# Editing a nanobody against a DUF424 family protein

The target is a DUF424 family protein from Infirmifilum.

Target sequence: MRRIAVKVHTSGQYTLLAMCDEDLLGKEVNHGRVRVKFTEGFFGDNLLDPDSPELDAMLARADSITAFGRTCVERLARTFPSVSEAMIEVGGIPHVQIFKVPFE

Starting nanobody, numbered sequentially: QVQLQESGGGLVQPGGSLRLSCAASGSLSDTIFLGWYRQAPGKQREQVATIILLGRIVYADSVKGRFTISRDNAKNTVYLQMNSLKPEDTAVYYCNAYIIDVDEDFYISWGQGTQVTVSS

The two are predicted to dock like this:
């Protein structure tokens, strides 16, 4: 089972959860002029099982989520119904960006 | 690091329009997110309009059809055209850019905010 790297980024009270498949760390991809480098500085070195309760808690608290990789996108699709319509590919890598509505 | 400065806020009547501008001190071409957020008194900051990877645009449901985001890469500027303004659009509006740098530096940059007040 592939693990995922996660990192919470906070600016004021706004949080972004960055996540990518473990096997992407240290790689980079290009799609036209767009370049994405999968660094530990942005995606973290905290490796989680996609089914872990820690990830569930992070997903619940985040205001936005930036995710790369099939494992990440498949996990997010179980929690956020619109993921399959929002998913794109960047350099052949599945990617989704989620912005939560602030009330609930 | 890229610095962001908003302008164009003000007082407007319901049904009116405003155009916000966000000038950047450097290139915005390597951004993951580039867009606008807002925060009303006593509420959480919320996403309004964002240009994301591959040029896709995401609007909050509450502003779809009324707000339009655009950018001018030659001027390093992003705009928010706000039409059909409602009192519930009253907030401080923030410009935001999120960059993954190819040299392994990354950062999130926020402007200082510009007040929009929609009041009869």
């Amino acid at each position: 089972m592939r693990r995922i790297a996660v990192k919470v980024h906070t600016s004021g009270q706004y949080t972004l959860l960055a996540m990518c498949d473990e096997d992407l760390l240290g790689k980079e991809v290009n799609h036209g002029r767009v370049r994405v480098k999968f660094t530990e500085g942005f995606f973290g070195d905290n490796l989680l099982d996609p089914d872990s309760p820690e990830l569930d808690a992070m997903l619940a608290r985040a205001d936005s989520i930036t995710a790369f990789g099939r494992t990440c996108v498949e996990r997010l699709a179980r929690t956020f119904p619109s993921v399959s319509e929002a998913m794109i590919e960047v350099g052949g890598i599945p990617h989704v960006q989620i912005f939560k509505v602030p009330f609930e | 690091q890229v610095q962001l400065q908003e302008s164009g806020g003000g007082l407007v009547q319901p049904g009116g329009s405003l155009r916000l501008s966000c000038a950047a001190s450097g290139s915005l071409s390597d951004t993951i997110f580039l867009g606008w957020y807002r925060q009303a008194p006593g509420k959480q900051r919320e996403q309004v309009a964002t240009i994301i990877l591959l040029g896709r645009i995401v609007y909050a449901d509450s502003v779809k059809g009324r707000f339009t985001i655009s950018r001018d890469n030659a001027k390093n500027t992003v705009y928010l055209q706000m039409n059909s303004l409602k009192p519930e659009d009253t907030a401080v509006y923030y410009c935001n850019a999120y960059i993954i740098d190819v040299d392994e530096d990354f950062y999130i940059s926020w402007g200082q905010g510009t007040q929009v007040t929609v009041s009869s």

All structures and effects on binding described here come from computation, not experiment.

## Trial 1: I52→V, L53→F, L54→P

Calculations indicate that I52→V, L53→F and L54→P together strongly disfavor complex formation compared with the starting design, our initial reference. In that design, these CDR2 residues cover a largely hydrophobic surface: I52 touches target Q97 and F99, L53 touches F68 and H95, and L54 touches H31, V34, I88 and V90. The variant has no reliable pose. Proline may distort the loop, but no edit is isolated.

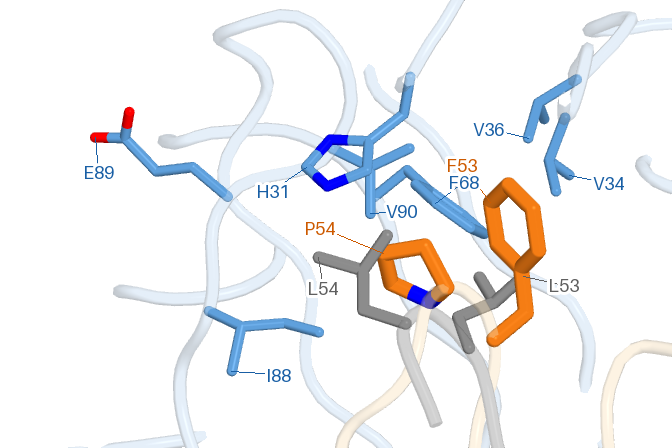
L53→F and L54→P near target F68, I88 and V90, with old side chains gray, new ones orange and target residues blue. These views use one predicted model apiece and draw its polar contacts as dashes; the text counts only contacts that most of the models share.

## Trial 2: F33→L

The binder with F33→L is predicted to be comparable to the reference. In CDR1, F33 lies against target T66 and Q97. Leucine keeps Q97 and trades T66 for F99, while binder Y98 loses target F42. The aromatic ring appears dispensable, but the reference stays unchanged.

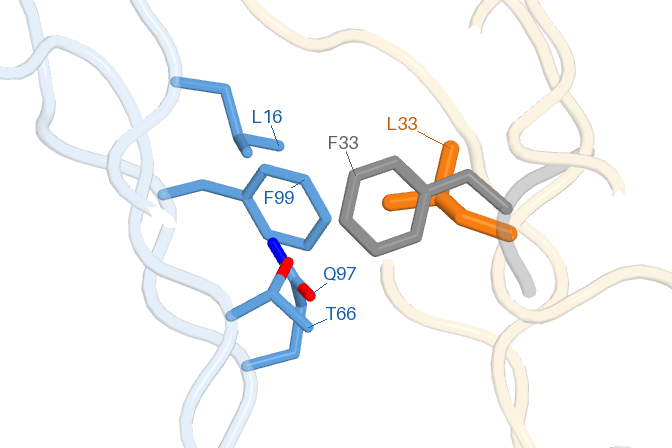
F33→L beside target T66, Q97 and F99.

## Trial 3: I52→A

Should I52→A be adopted, the target is expected to be held far more weakly. Isoleucine rests on target Q97 and F99, whereas alanine yields no credible complex. A lone methyl group probably cannot fill that space, and I52 stays.

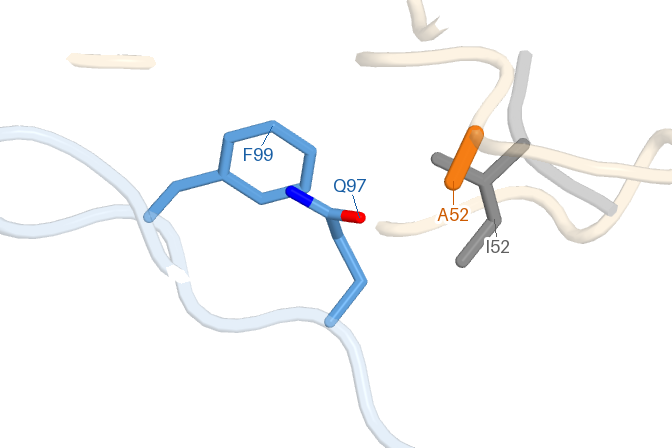
I52→A beside target Q97 and F99.

## Trial 4: D30→G, T31→S, Y107→F

When D30→G, T31→S and Y107→F are applied, the modelled interaction strengthens greatly, and this variant becomes the reference. Neither the CDR1 positions 30 and 31 nor the CDR3 position 107 touches the target steadily, before or after.

Elsewhere, binder F33 gains target H95, framework R45 meets target Y14, and binder Y98 hydrogen-bonds to target T66. Binder E104 loses its packing and salt bridge with target K37. The benefit may come indirectly, through loop shape, and cannot be assigned to one edit.

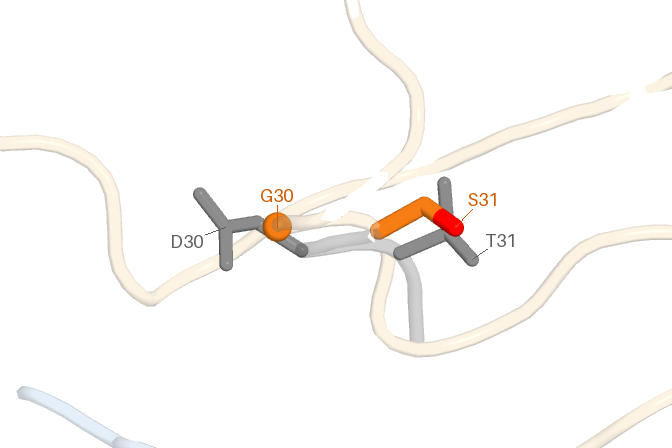
T31→S and D30→G, with no target residue close enough to be drawn.

## Trial 5: L54→S, V58→R, D103→E

The calculations show L54→S, V58→R and D103→E heavily disfavoring the complex, with no dependable pose left. Serine replaces the leucine covering target H31, V34, I88 and V90. Arginine puts a charge where valine meets target F99, and glutamate lengthens the CDR3 side chain that forms a salt bridge with target K37. Lost hydrophobic packing is a plausible cause, though any of these edits could contribute.

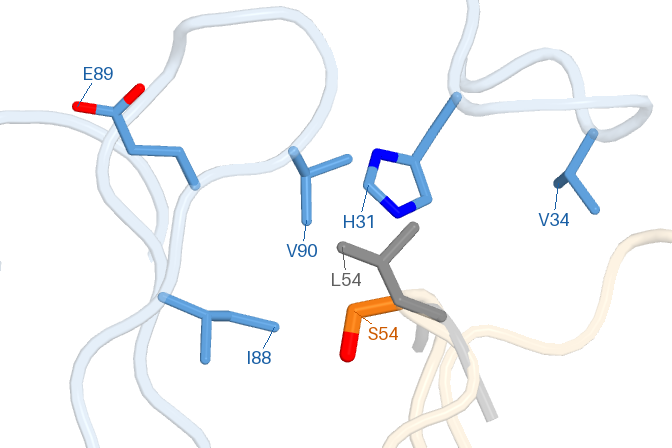
L54→S near target H31, V34, I88 and V90.

## Trial 6: F106→L

With F106→L, the binder is a much weaker predicted hit than the reference. This CDR3 ring lies against target H9, G41 and F42, and without it the binder finds no convincing placement. Leucine is also hydrophobic, so the patch seems to need the size or flat face of an aromatic ring.

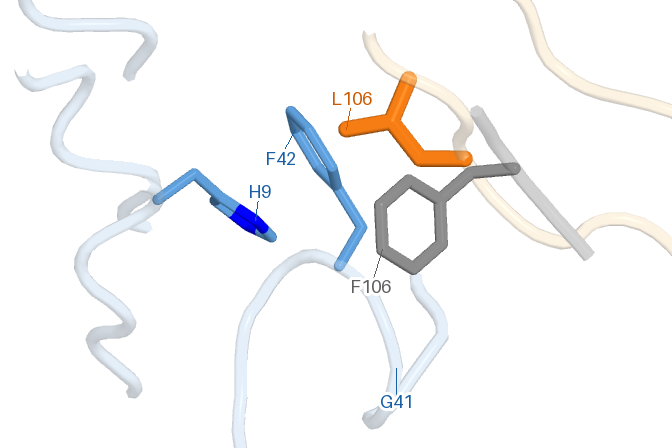
F106→L laid onto the earlier design's pose, near target H9, G41 and F42.

## Trial 7: I52→T

If I52→T is adopted, the predicted hold on the target becomes far weaker, and no reliable pose emerges. Threonine branches like isoleucine but is shorter and carries a hydroxyl. Together with the alanine result, this suggests that the space beside target Q97 and F99 calls for nonpolar bulk.

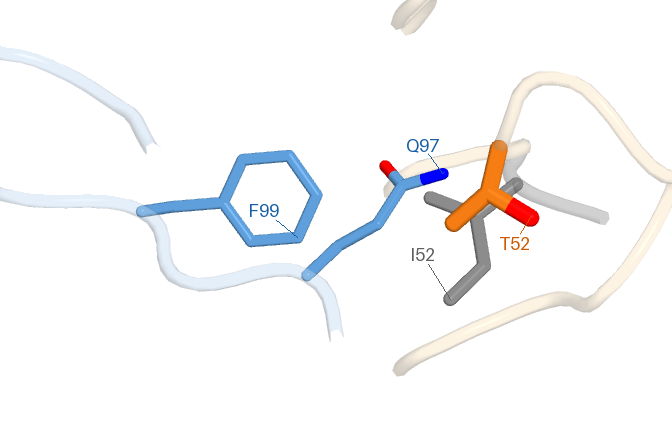
I52→T next to target Q97 and F99.

## Trial 8: F33→L

When F33→L is applied to the current reference, binding is predicted to strengthen, and the edit is carried forward. F33 touches target T66, H95 and Q97, while leucine keeps only Q97. Binder I32 gains target F42, but binder Y98 loses hydrogen bonds to target T66 and Q97, and binder I100 leaves target V36.

These contacts do not readily explain the gain. The same edit is neutral in trial 2, so its value apparently depends on the surrounding sequence.

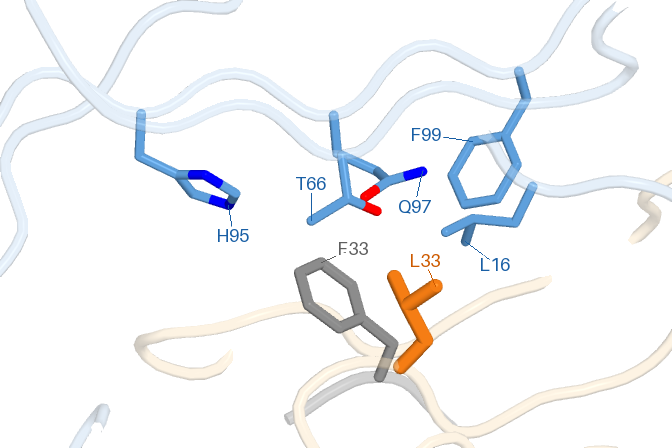
F33→L among target T66, H95, Q97 and F99.

## Trial 9: L34→I, I99→W, I100→M

By calculation, L34→I, I99→W and I100→M together strongly disfavor association. Positions 34 in CDR1 and 99 in CDR3 make no lasting target contact in either form. At position 100, isoleucine touches target F42, whereas methionine lies against V36 and K37.

The binder gains contacts elsewhere, including a backbone hydrogen bond from V102 to target K37. However, I32 loses target F42, R45 loses target Y14, and F106 loses target H9. The bulky tryptophan might reshape CDR3, but it is not tested alone.

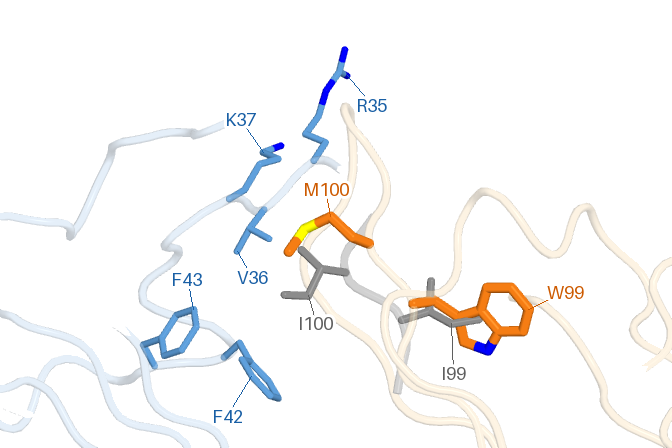
I100→M and I99→W near target V36, K37 and F42.

## Trial 10: I32→E, L34→I, I100→M

The binder with I32→E, L34→I and I100→M is a stronger predicted hit and becomes the reference. In CDR1, E32 gives up isoleucine's contact with target F42, and position 34 still has no steady partner. M100 retains F42, extends to target V36, T66 and F68, and forms a backbone-to-backbone hydrogen bond with K37. A long, flexible, nonpolar side chain plausibly suits this broad patch.

Binder S31 and R56 gain hydrogen bonds to the backbone of target R35 and E85, respectively. Binder D101 replaces V102 against target R35, and binder F106 leaves target H9 and G41. Trial 9 shares L34→I and I100→M, so the contrasting outcomes reflect omitting I99→W, adding I32→E, or both.

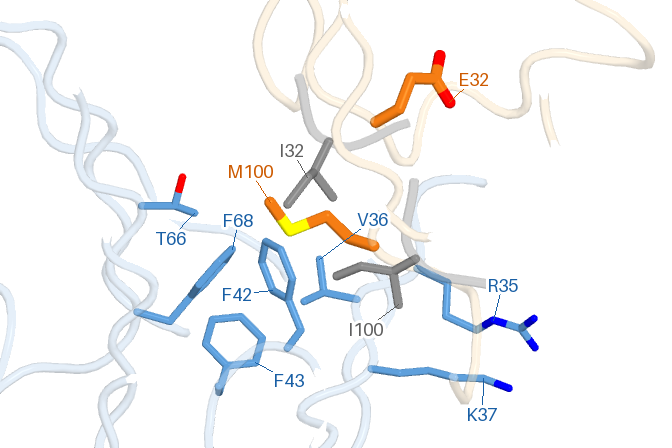
I100→M and I32→E near target V36, K37, F42, T66 and F68.

## Trial 11: I52→E, R56→K, D101→L

Should I52→E, R56→K and D101→L be adopted, the target is expected to be held more weakly. E52 keeps target Q97 but loses F99, as does binder V58. In CDR2, R56 packs against target A86 and hydrogen-bonds to the backbone of E85 and A86, while lysine keeps only the bond to A86. L101 gives up the packing and backbone hydrogen bond with target R35 and merely grazes K37.

Binder F106 regains target H9, G41 and F42, evidently without offsetting the losses. A pose survives here despite the charged residue at position 52.

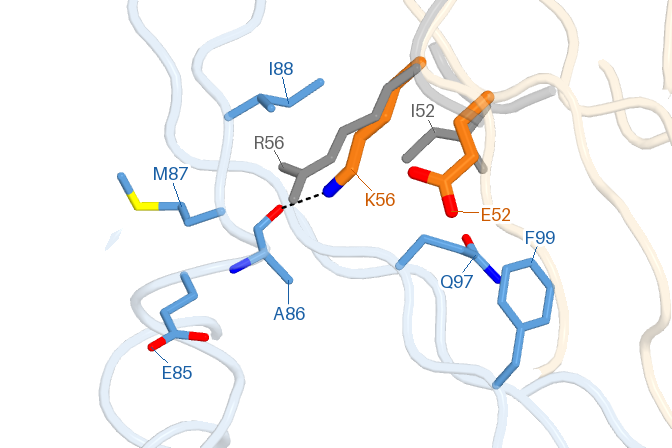
R56→K and I52→E near target E85, A86, Q97 and F99.

## Trial 12: S31→V, T50→D, M100→Y

With S31→V, T50→D and M100→Y applied, the modelled interaction weakens sharply, leaving no trustworthy pose. Valine lacks the hydroxyl with which S31 can bond to the backbone of target R35. Aspartate brings a charge to where CDR2 residue T50 meets target F99, and tyrosine puts a rigid ring in methionine's patch. Each is a possible cause.

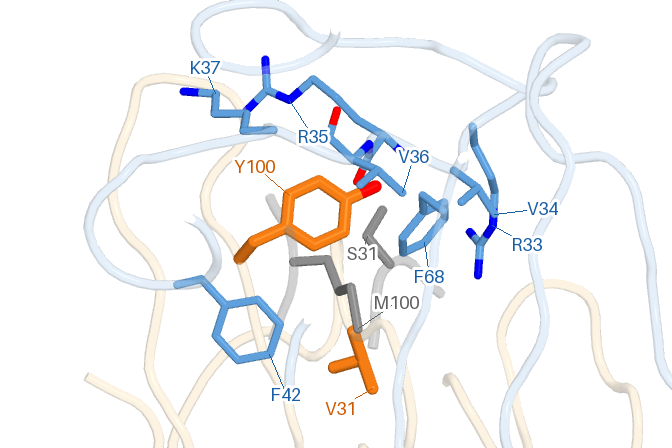
M100→Y and S31→V laid onto the earlier design's pose, near target R35, V36, F42 and F68.

## Trial 13: S31→G, Y98→R, F107→A

Calculations indicate that S31→G, Y98→R and F107→A strongly disfavor the complex. The pose shifts, and G31 loses the hydrogen bond to target R35. In CDR3, R98 exchanges tyrosine's packing on target L16 for hydrogen bonds to Y14 and S64. F107 covers target H9, G41 and F42 in the current reference, but alanine reaches only F42. The new polar contacts apparently cannot compensate for the lost packing.

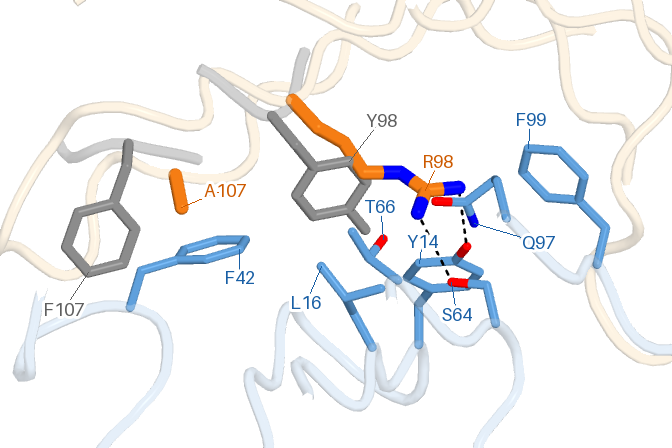
Y98→R and F107→A near target Y14, L16, F42 and S64.

## Trial 14: R56→N, V58→S, Y98→W

Carrying R56→N, V58→S and Y98→W, the binder is a far weaker predicted hit, with no credible placement. Asparagine may be too short to reach the backbone of target E85 and A86, serine offers target F99 less nonpolar surface, and tryptophan may crowd target L16. This trial cannot separate these possibilities.

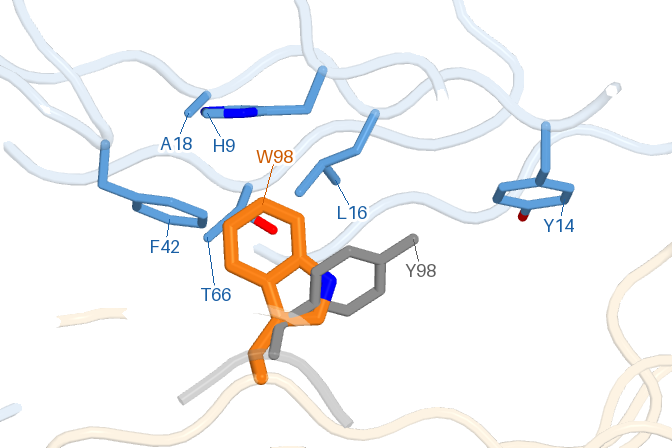
Y98→W laid onto the earlier design's pose, near target Y14, L16 and F42.

## Trial 15: G30→Q, F107→W, I108→L

Adopting G30→Q, F107→W and I108→L is expected to loosen the hold on the target. Position 30 only brushes target R33 and V34 either way. W107 loses target G41 and F42 and scarcely reaches H9, while L108 drops isoleucine's contact with H9. Although framework W110 gains a hydrogen bond to the backbone of target S11, the losses suggest that this CDR3 stretch needs a particular shape as well as hydrophobicity.

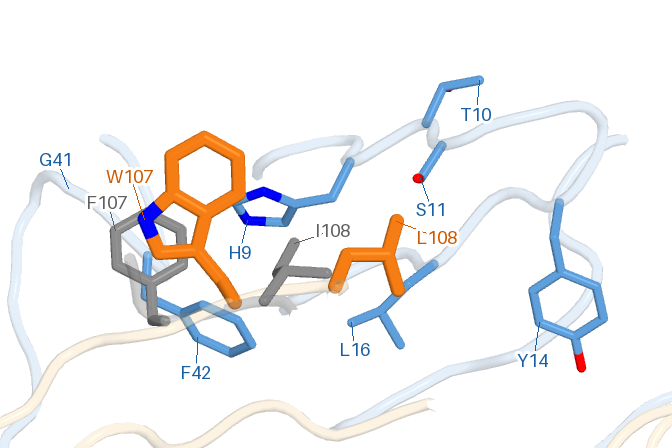
F107→W and I108→L near target H9, G41 and F42.

## Trial 16: L33→V

When L33→V is applied, predicted binding remains about the same, and the reference keeps leucine. The shorter valine only skims target Q97, while binder Y98 gains packing on target F42 and T66 and a hydrogen bond to Q97. Meanwhile, binder L53 loses target V90, R56 loses its bond to target E85, and M100 loses target V36. Gains and losses seem to balance.

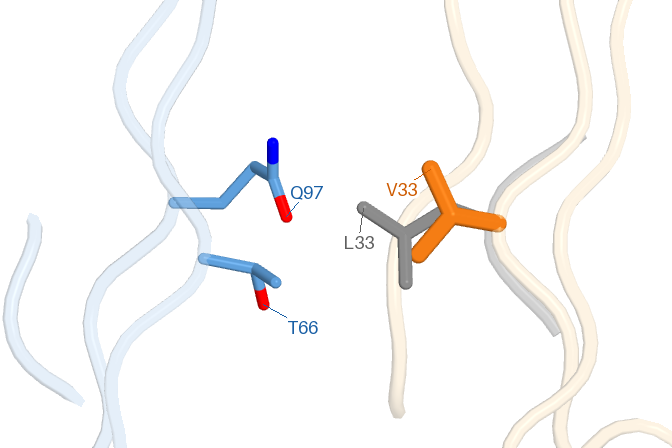
L33→V beside target T66 and Q97.

## Trial 17: R56→W

According to the calculations, R56→W heavily disfavors complex formation, and no dependable pose remains. Arginine's long arm and multiple hydrogen-bond donors suit the backbone carbonyls of target E85 and A86. A rigid indole with a single donor probably cannot reproduce that arrangement.

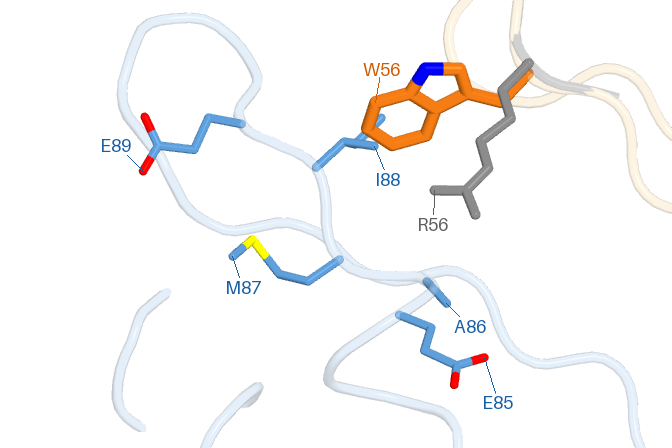
R56→W laid onto the earlier design's pose, near target E85, A86 and I88.

## Trial 18: G30→N, L53→P, M100→E

The binder with G30→N, L53→P and M100→E is predicted to be a much weaker hit and lacks a convincing pose. G30 has only marginal contact with target R33 and V34. Proline replaces the leucine resting on target F68 and V90, and glutamate brings a charge to methionine's patch around target V36, F42 and F68. These latter edits are the likelier causes, though neither is isolated.

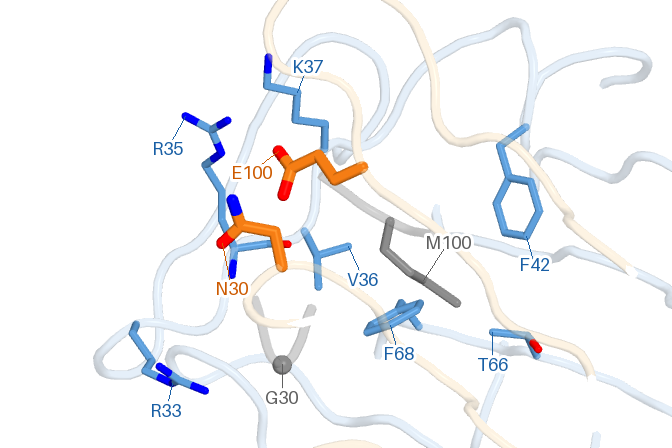
M100→E and G30→N laid onto the earlier design's pose, near target R33, V36, F42 and F68.

## Trial 19: L54→K

Should L54→K be adopted, the modelled hold on the target weakens drastically, with no reliable pose. Leucine nestles among target H31, V34, I88 and V90, where burying lysine's charge would probably be costly. The proline and serine variants fit the same need for leucine-like packing, but only lysine is tested alone.

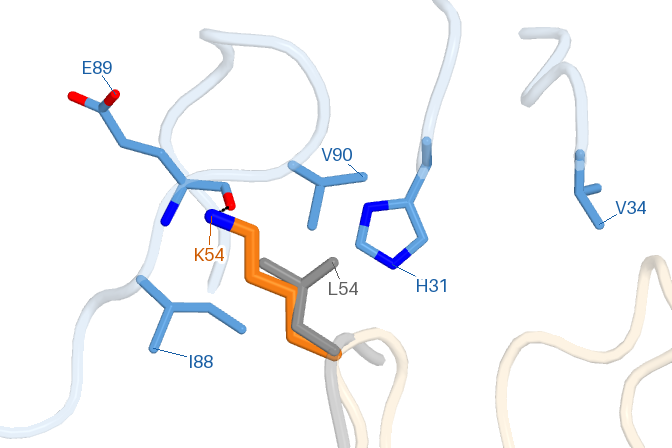
L54→K among target H31, V34, I88 and V90.

## The resulting design

The best design is the reference from trial 10, carrying D30→G, T31→S, I32→E, F33→L, L34→I, I100→M and Y107→F. It is predicted to bind far better than the start, with a confidently modelled interface.

Final sequence: QVQLQESGGGLVQPGGSLRLSCAASGSLSGSELIGWYRQAPGKQREQVATIILLGRIVYADSVKGRFTISRDNAKNTVYLQMNSLKPEDTAVYYCNAYIMDVDEDFFISWGQGTQVTVSS

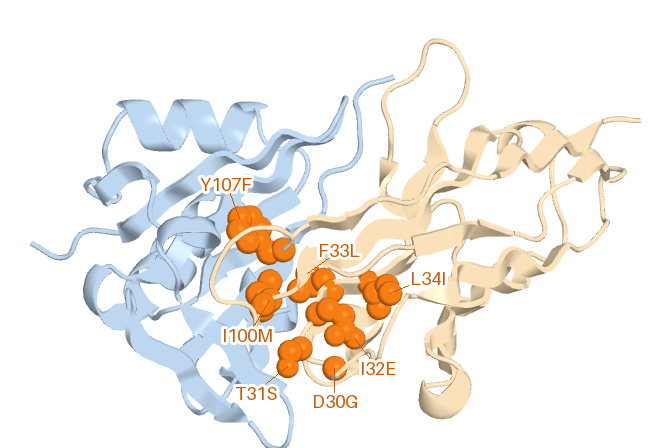
The whole final complex, with the target pale blue, the binder pale orange and side chains that differ from the start as orange spheres.

## What this target wants from a binder

The predictions favor a well-fitted, largely nonpolar CDR2. Single edits most clearly support I52 against target Q97 and F99, L54 against target H31, V34, I88 and V90, and R56 bonding to the backbone of target E85 and A86. Binder T50, L53 and V58 complete this surface.

In CDR3, they favor a phenylalanine over target H9, G41 and F42, supplied by F106 earlier and F107 in the final design. Evidence from combined edits also supports flexible M100 across target V36, F42, T66 and F68, Y98 against target L16, and I108 against target H9. Polar contacts come from binder S31 and D101 at target R35, and from the binder D103 salt bridge to target K37. Framework Y37, R45 and W110 rest on target Y14, while CDR1 position 33 accepts a medium-sized aliphatic residue.

The predictions disfavor shrinking I52, putting a charge at position 54, or replacing R56 with tryptophan. Variants with proline in CDR2, or tryptophan at position 98, 99 or 107, also fare poorly, although always alongside other edits.